# Nanobody design against a DUF1653 domain-containing protein

Target, a DUF1653 domain-containing protein: MREIKIGGKYKHYKGNLYEVIMVARDSDNPKRELVVYRGLYDSPEFGKNPVWVRSKEDFLAKVTEDGKTFFKFEEVMRKTE

Starting nanobody, numbered sequentially along the chain: DVQLVESGGGLVQAGGSLGLSCAASGTLSNNSIVGWYRQAPGKQREMVATSLIGWDPEYADSAKGRFTISRDNAKNTVYLQMNSLKPEDTAVYYCNYLKFPKYVENKDYWGQGTQVTVSS

The predicted pose of the binder on its target:
Amino acid sequence: MREIKIGGKYKHYKGNLYEVIMVARDSDNPKRELVVYRGLYDSPEFGKNPVWVRSKEDFLAKVTEDGKTFFKFEEVMRKTE
Amino acid sequence: DVQLVESGGGLVQAGGSLGLSCAASGTLSNNSIVGWYRQAPGKQREMVATSLIGWDPEYADSAKGRFTISRDNAKNTVYLQMNSLKPEDTAVYYCNYLKFPKYVENKDYWGQGTQVTVSS
Repeated sequence: MREIKIGGKYKHYKGNLYEVIMVARDSDNPKRELVVYRGLYDSPEFGKNPVWVRSKEDFLAKVTEDGKTFFKFEEVMRKTE
Repeated sequence: DVQLVESGGGLVQAGGSLGLSCAASGTLSNNSIVGWYRQAPGKQREMVATSLIGWDPEYADSAKGRFTISRDNAKNTVYLQMNSLKPEDTAVYYCNYLKFPKYVENKDYWGQGTQVTVSS
């Protein structure tokens, strides 16, 4: 299972870029981790750099579209190679 | 297909300054990350600075306060101003352009590099 990097930059398979702010726990179900992240874009509907949340499991998932499989979020900026 | 050509490398004394340029053969996408990486002999290539339009640049700890990345998409050019140079900054410096197309794999372009040598 891939590690989520706080402050890491991620590409959503639809092309938008995001930055992970933190990973939190659901207080009603503390084993459920939630990724809090922000868009590196302006949204007409939600303003500058909208903040989102989804489960860690969903954040790390793969998506199949038109017979092609992508990571839903792929880390794109690395400090070392 | 985008080609990147670095220039501005050379020999400089410790404490000196050097400006690097990276000319792209085509339009740089606004939805992209540009960056400078460096590789010294026997070491892995490492990030020096990256830039995304609308956001503050990111810098390696070794570069903070001394180096400044900038980009001019109208001129298809990326810059790295390096001040207070040290011998440990000696490396080949590479320009990088990373595009994020919808529904396809990211496109990653590299220049051939420019040598920077800092003498003590």

All structures and binding outcomes here are computed predictions rather than measurements.

## Candidate 1: serine in place of Val104

Val104 sits in CDR3 of the starting binder, which has no reliable pose from which to read contacts. With serine there, predicted affinity increases, and this candidate becomes the incumbent, the best design so far.

A defined complex emerges, with the Ser104 backbone hydrogen-bonding to target Lys11. Since the bond uses the main chain, serine may help by letting the loop adopt a shape that branched valine disfavors.

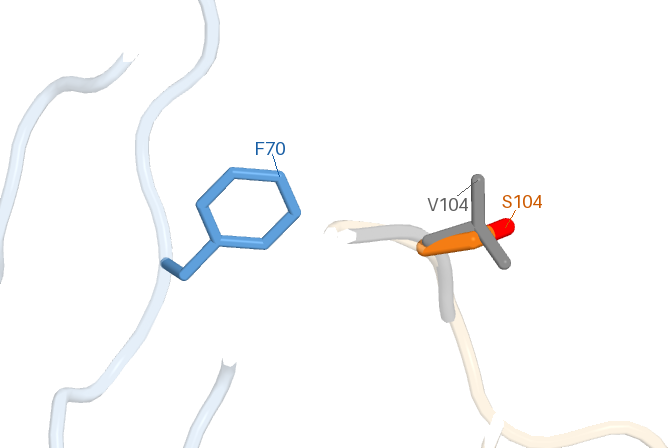
Serine in place of Val104 near target Phe70, with the old side chain gray, the new one orange and the target blue. Here and below, any dashes link polar atoms that lie close in one sampled model; only those that persist from model to model count as bonds in the text.

## Candidate 2: asparagine in place of Gly54, glycine in place of Pro101

Gly54 in CDR2 has no stable contact, while the backbone of Pro101 in CDR3 hydrogen-bonds to target Lys11. The pair appears detrimental to predicted binding, and the incumbent stays.

The pose becomes uncertain. Trading rigid proline for glycine could loosen CDR3 in this background, but neither mutation is tested alone.

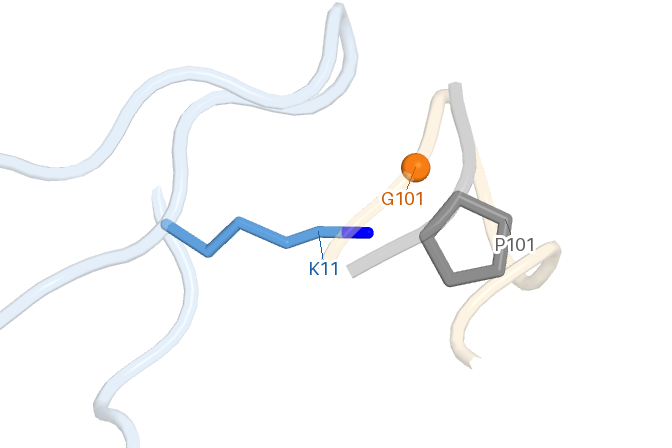
Glycine in place of Pro101, with target Lys11.

## Candidate 3: leucine in place of Asn31, glutamine in place of Leu52

Asn31 in CDR1 hydrogen-bonds to the backbone of target Gly15, and Leu52 in CDR2 rests against target Leu17 and Leu40. The predicted consequence for complex formation is a large loss, so both mutations are dropped.

No dependable pose remains. Leucine cannot supply the side-chain hydrogen bond, and glutamine brings a polar amide to a hydrophobic patch; either could be responsible.

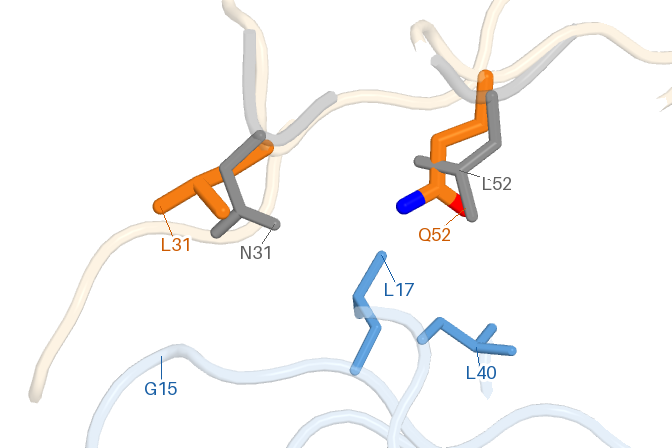
Glutamine in place of Leu52 and leucine in place of Asn31, with target Gly15, Leu17 and Leu40.

## Candidate 4: glycine in place of Ile53, asparagine in place of Gly54, glycine in place of Pro101

Neither Ile53 nor Gly54 in CDR2 steadily touches the target; Pro101 has its backbone bond to target Lys11. With these mutations, the binder is predicted to bind more tightly and becomes the incumbent.

Gly101 keeps the bond, positions 53 and 54 remain unengaged, and the pose shifts. Binder Ile33 moves from target Met77 to Val76, framework Tyr37 engages target Lys79, and framework Met47 and Thr50 lose packing contacts. Only Gly53 distinguishes this design from candidate 2, so it makes the difference in this combination, perhaps by freeing the CDR2 backbone.

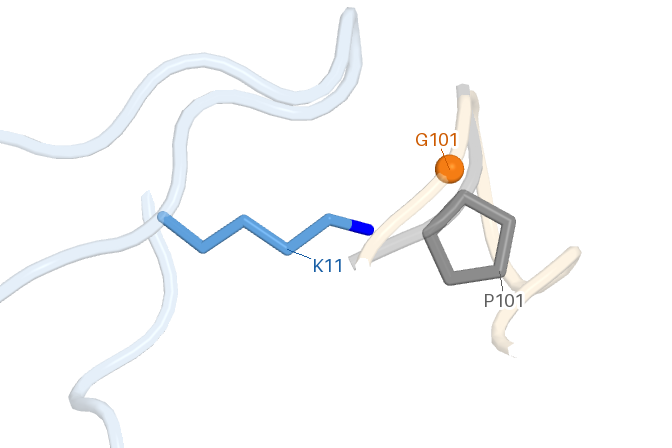
Glycine in place of Pro101, beside target Lys11.

## Candidate 5: isoleucine in place of Leu28

Leu28 in CDR1 makes no lasting target contact. Predicted affinity following the mutation is roughly maintained, and the incumbent stays.

Ile28 is also unengaged, which probably explains the tolerance. Elsewhere, binder Leu52 gains contact with target Val76, and binder Asn106 loses its hydrogen bond to target Lys11.

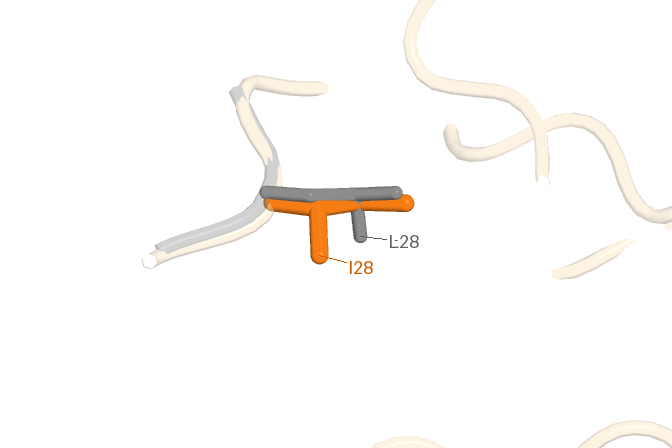
Isoleucine in place of Leu28, with no target residue near enough to draw.

## Candidate 6: phenylalanine in place of Asp56, arginine in place of Pro57, methionine in place of Tyr103

In CDR2, Asp56 forms salt bridges with target Lys9 and Arg78, and Pro57 grazes that arginine. Tyr103 in CDR3 lies against target Tyr13, Glu65 and Phe70 and hydrogen-bonds to Lys11, Tyr13 and Glu65. The set appears strongly detrimental to predicted binding and is discarded.

The complex is no longer well defined. Lost salt bridges, a positive charge near target Arg78 and removal of the tyrosine ring are all plausible causes.

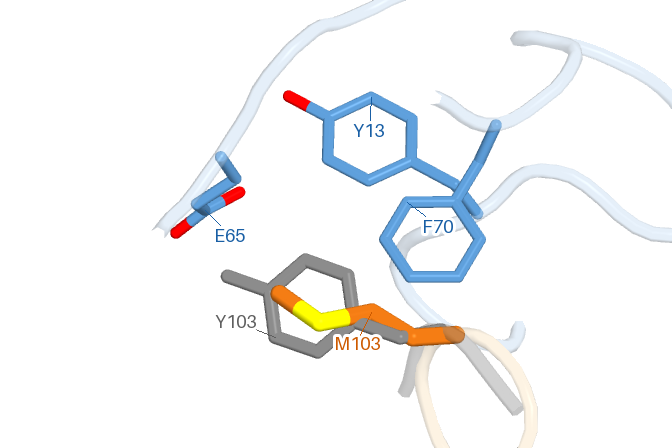
Methionine in place of Tyr103, with target Tyr13, Glu65 and Phe70.

## Candidate 7: proline in place of Leu52, leucine in place of Phe100

Binder Leu52 contacts target Lys9, Leu17 and Leu40; Phe100 in CDR3 contacts target Lys11, Leu17 and Val76. The computed consequence for complex formation is a gain, and both mutations carry forward.

Pro52 retains target Lys9 and Leu40, while Leu100 retains target Lys11 and Leu17. Binder Ile33 now reaches Leu17 too, and binder Asn54 hydrogen-bonds to the backbones of target Leu40 and Tyr41, although some framework contacts with the target's C-terminal tail disappear. Proline may hold CDR2 in a shape suited to the new bonds, but its contribution cannot be separated from leucine's.

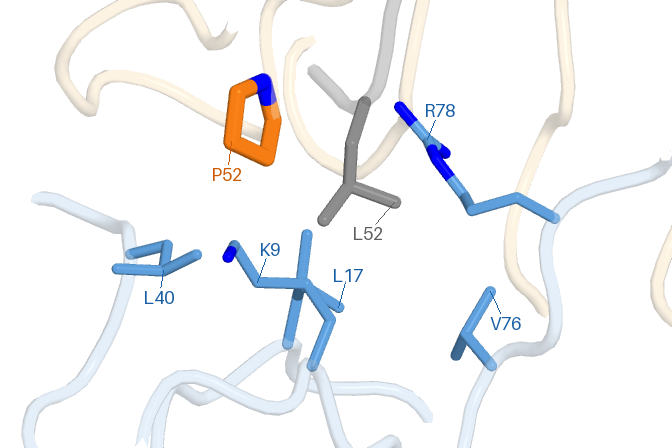
Proline in place of Leu52, with target Lys9, Leu17, Leu40, Val76 and Arg78.

## Candidate 8: histidine in place of Leu98, valine in place of Leu100, aspartate in place of Gly101

In CDR3, Leu98 brushes target Val76, Leu100 meets target Lys11 and Leu17, and the Gly101 backbone bonds to that lysine. With these mutations, the binder is predicted to bind much less tightly, so the incumbent stays.

The pose shifts. His98 settles against target Val76, but Val100 misses target Leu17, Asp101 disengages, and binder Pro52 loses its packing. Valine may be too short, or aspartate may disfavor the backbone shape that glycine allows.

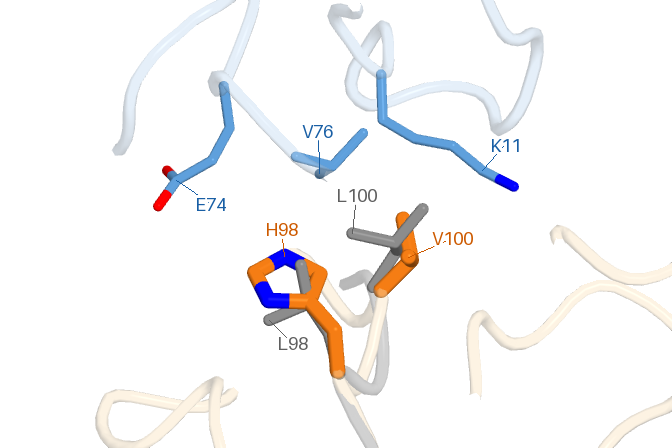
Valine in place of Leu100 and histidine in place of Leu98 near target Lys11, Glu74 and Val76, with the old binder laid onto the new pose.

## Candidate 9: leucine in place of Ile33, aspartate in place of Asn54, glutamine in place of Glu58

Ile33 in CDR1 touches target Leu17 and Val76. In CDR2, Asn54 hydrogen-bonds to target Leu40, Tyr41, Asp42 and Asn49, while Glu58 pairs with target Lys9 close to the like-charged Glu19. Predicted affinity decreases sharply against the incumbent, which stays.

No reliable pose is found. Aspartate lacks asparagine's donor group and could repel target Asp42, though the lost salt bridge or altered packing at position 33 may also matter.

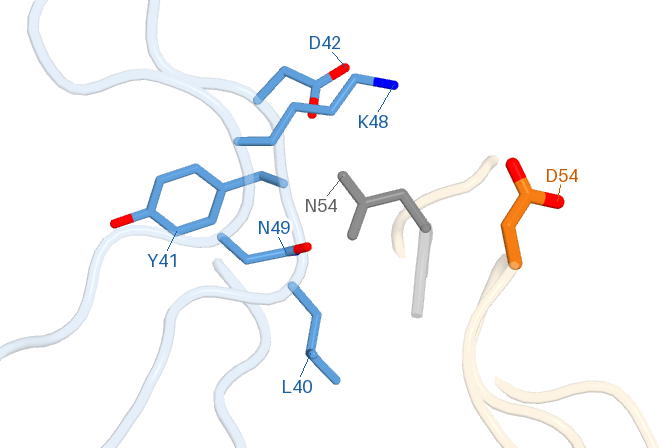
Aspartate in place of Asn54, with target Leu40, Tyr41, Asp42 and Asn49.

## Candidate 10: isoleucine in place of Leu28, glutamate in place of Lys99

Neither Leu28 in CDR1 nor Lys99 in CDR3 holds a target contact. The pair appears detrimental to modelled binding and is not kept.

Both positions remain unengaged, and framework Tyr37 gains a hydrogen bond to target Arg78, so the contacts do not explain the loss. Since Ile28 is about neutral in candidate 5, the charge reversal is the likelier cause.

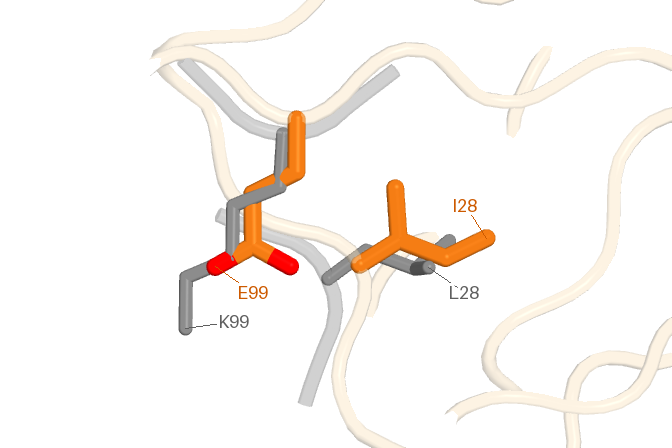
Isoleucine in place of Leu28 and glutamate in place of Lys99, with no target residue near enough to draw.

## Candidate 11: methionine in place of Pro52, threonine in place of Gly101, phenylalanine in place of Asn106

Binder Pro52 sits against target Lys9 and Leu40, while Gly101 and Asn106 in CDR3 both hydrogen-bond to target Lys11. The predicted consequence for complex formation is a large loss, and the incumbent stands.

The binder has no clear placement. Each replacement is bulkier and phenylalanine cannot reproduce the amide's hydrogen bond, so both loops may be disturbed.

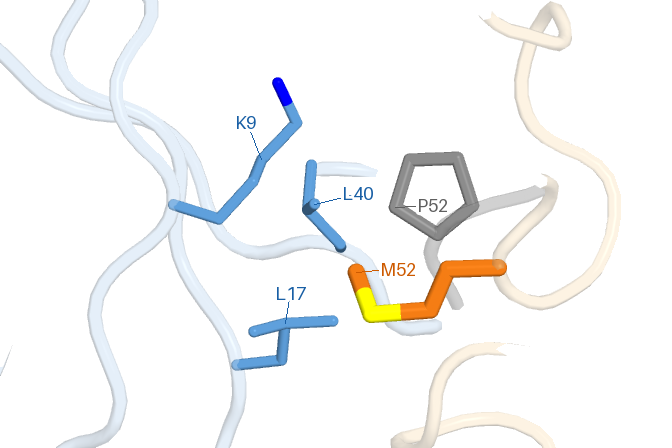
Methionine in place of Pro52, laid onto the earlier pose beside target Lys9, Leu17 and Leu40.

## Candidate 12: valine in place of Tyr103, valine in place of Asp108

Binder Tyr103 lies against target Tyr13 and Phe70 and hydrogen-bonds to Lys11, Tyr13 and Glu65. Asp108, also in CDR3, forms a salt bridge with target Lys79. With the valines, the binder is expected to bind far less tightly, and neither is kept.

The pose is unresolved, plausibly because valine replaces neither the broad aromatic surface nor the negative charge.

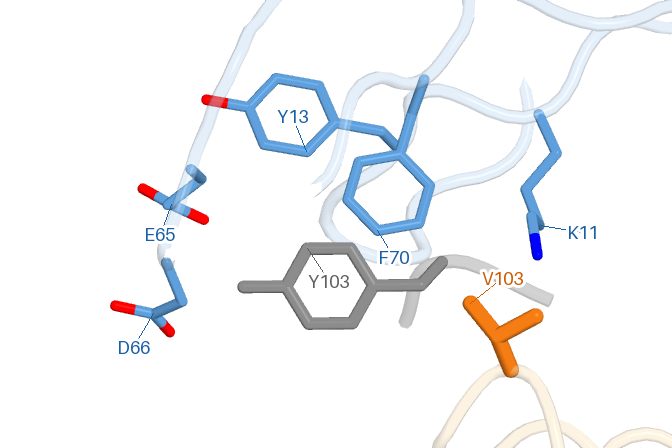
Valine in place of Tyr103, laid onto the earlier pose beside target Lys11, Tyr13, Glu65 and Phe70.

## Candidate 13: arginine in place of Asp56, proline in place of Glu105

Binder Asp56 no longer has a steady partner in the incumbent, and Glu105 in CDR3 only skims target Lys11. Predicted affinity increases, making this the new incumbent.

Arg56 and Pro105 are no more engaged than their predecessors. Binder Ile33 gains packing with target Lys9, and binder Leu100 with target Val76. Binder Asn31 trades its hydrogen bond to target Gly15 for packing, and binder Tyr103 loses its bonds to target Lys11 and Glu65. The benefit may be indirect, through a stiffer CDR3 or altered charge, but the contacts do not settle it.

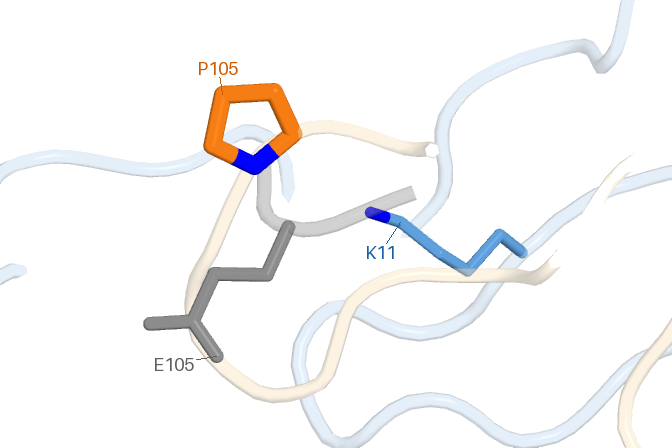
Proline in place of Glu105, with target Lys11.

## Candidate 14: serine in place of Asn54, lysine in place of Asn106

Binder Asn54 engages target Leu40, Tyr41, Asp42 and Asn49, while binder Asn106 touches and hydrogen-bonds to target Lys11. The pair appears highly detrimental to predicted binding and is dropped.

Ser54 keeps most hydrogen bonds but loses the one to target Asp42, along with the packing on Leu40 and Tyr41. Binder Lys106 leaves target Lys11, possibly through charge repulsion, and merely grazes Val76.

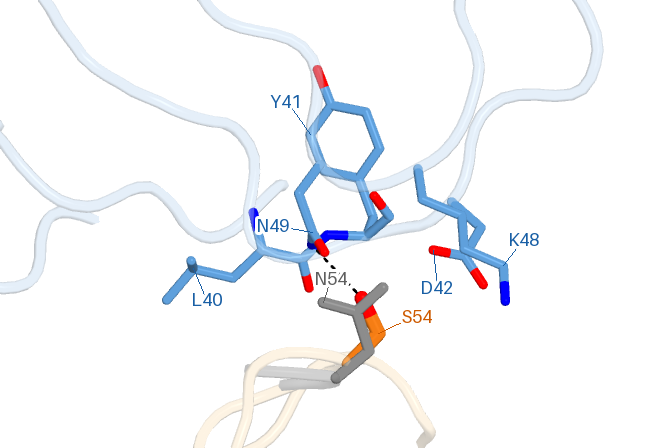
Serine in place of Asn54, with target Leu40, Tyr41, Asp42 and Asn49.

## Candidate 15: tyrosine in place of Asn54

Binder Asn54, with its bonds to target Leu40, Tyr41, Asp42 and Asn49, now changes alone. The computed consequence for complex formation is a loss, and asparagine stays.

Tyr54 bonds through its backbone to target Leu40 and Asn49 and leans on Tyr41, but the hydrogen bonds to Tyr41 and Asp42 vanish. This target loop seems to prefer a compact amide to a large ring.

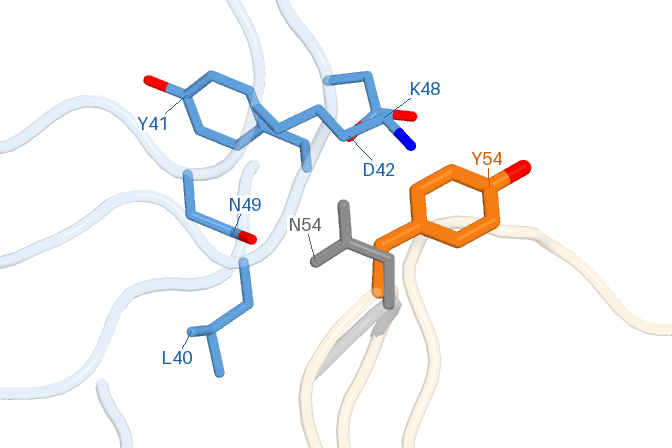
Tyrosine in place of Asn54, with target Leu40, Tyr41, Asp42 and Asn49.

## Candidate 16: lysine in place of Asn106, arginine in place of Asp108

In CDR3, Asn106 bonds to target Lys11, and Asp108 now pairs with target Arg78. With these mutations, the binder is predicted to bind much less tightly, so the incumbent remains.

Both interactions disappear. Lys106 forms a salt bridge with target Glu74 instead, and Arg108 only brushes target Val76 and Glu81. Positive side chains probably fit poorly opposite the original basic partners.

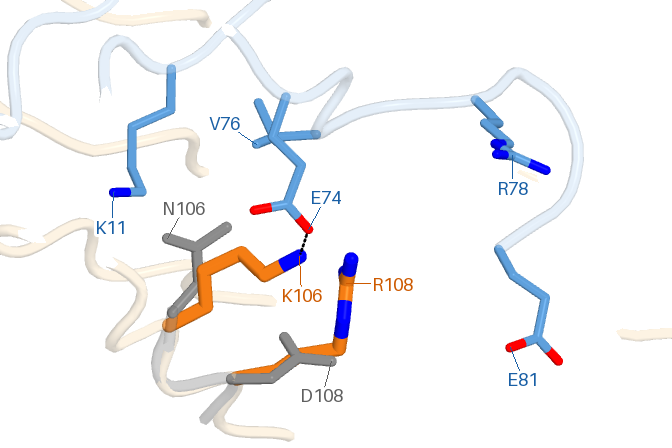
Lysine in place of Asn106 and arginine in place of Asp108, with target Lys11, Glu74, Val76, Arg78 and Glu81.

## Candidate 17: tyrosine in place of Pro52, histidine in place of Asn106

Binder Pro52 contacts target Lys9 and Leu40, and binder Asn106 holds target Lys11. Relative to the incumbent, predicted affinity decreases greatly, and neither mutation is kept.

Tyr52 keeps target Lys9 but leaves Leu40 for Met77 and Arg78, while His106 turns to target Glu74. The new contacts apparently do not compensate for those they displace.

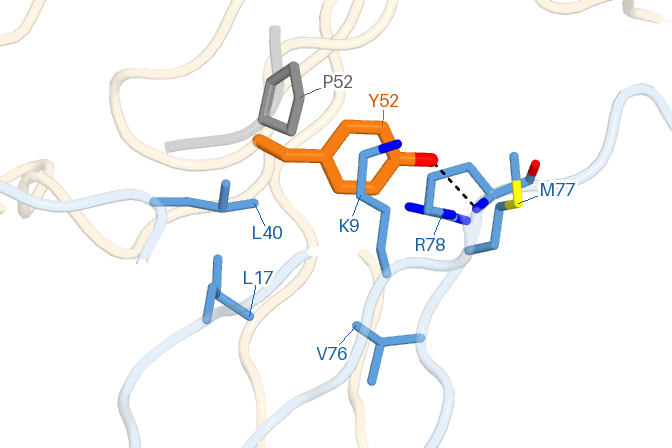
Tyrosine in place of Pro52, with target Lys9, Leu40, Met77 and Arg78.

## The resulting design

Candidate 13 is the best overall, with a confidently modelled interface and far better predicted binding than the start. It carries Pro52, Gly53, Asn54, Arg56, Leu100, Gly101, Ser104 and Pro105.

Final sequence: DVQLVESGGGLVQAGGSLGLSCAASGTLSNNSIVGWYRQAPGKQREMVATSPGNWRPEYADSAKGRFTISRDNAKNTVYLQMNSLKPEDTAVYYCNYLKLGKYSPNKDYWGQGTQVTVSS

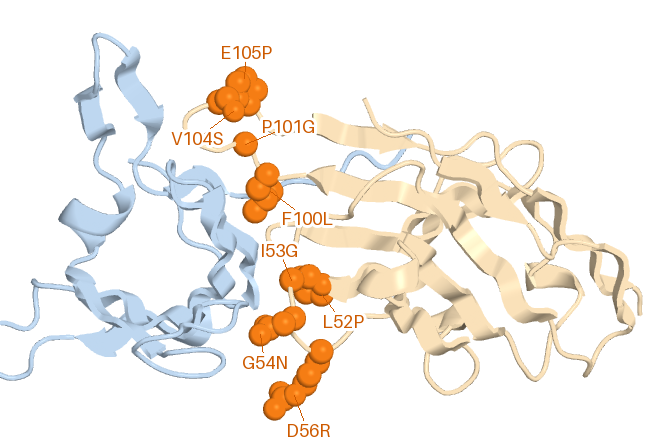
The final complex, with the target pale blue, the binder pale orange and side chains that differ from the start as orange spheres.

## What the target wants from a binder

The predictions favor a CDR3 that holds target Lys11 through the backbones of Gly101 and Ser104 and the amide of Asn106. They also favor an aromatic Tyr103 against target Tyr13, Lys14 and Phe70, and an acidic Asp108 facing target Arg78, supported by hydrogen bonds from binder Tyr37 and Asn96.

Modest nonpolar side chains at binder Ile33, Pro52 and Leu100 cover target Leu17, Leu40 and Val76. In CDR2, the predictions favor a flexible Gly53 followed by Asn54, which bonds to the target loop from Leu40 to Asp42. Binder Trp55 adds packing and a hydrogen bond to target Glu19, and binder Glu58 pairs with target Lys9.

The predictions argue against replacing binder Asn54 or Tyr103, placing glutamine, methionine or tyrosine at 52, or putting positive charge at 106 or 108. Most of these warnings come from combined mutations; the best-isolated preferences are for Ser104, Gly53 and Asn54.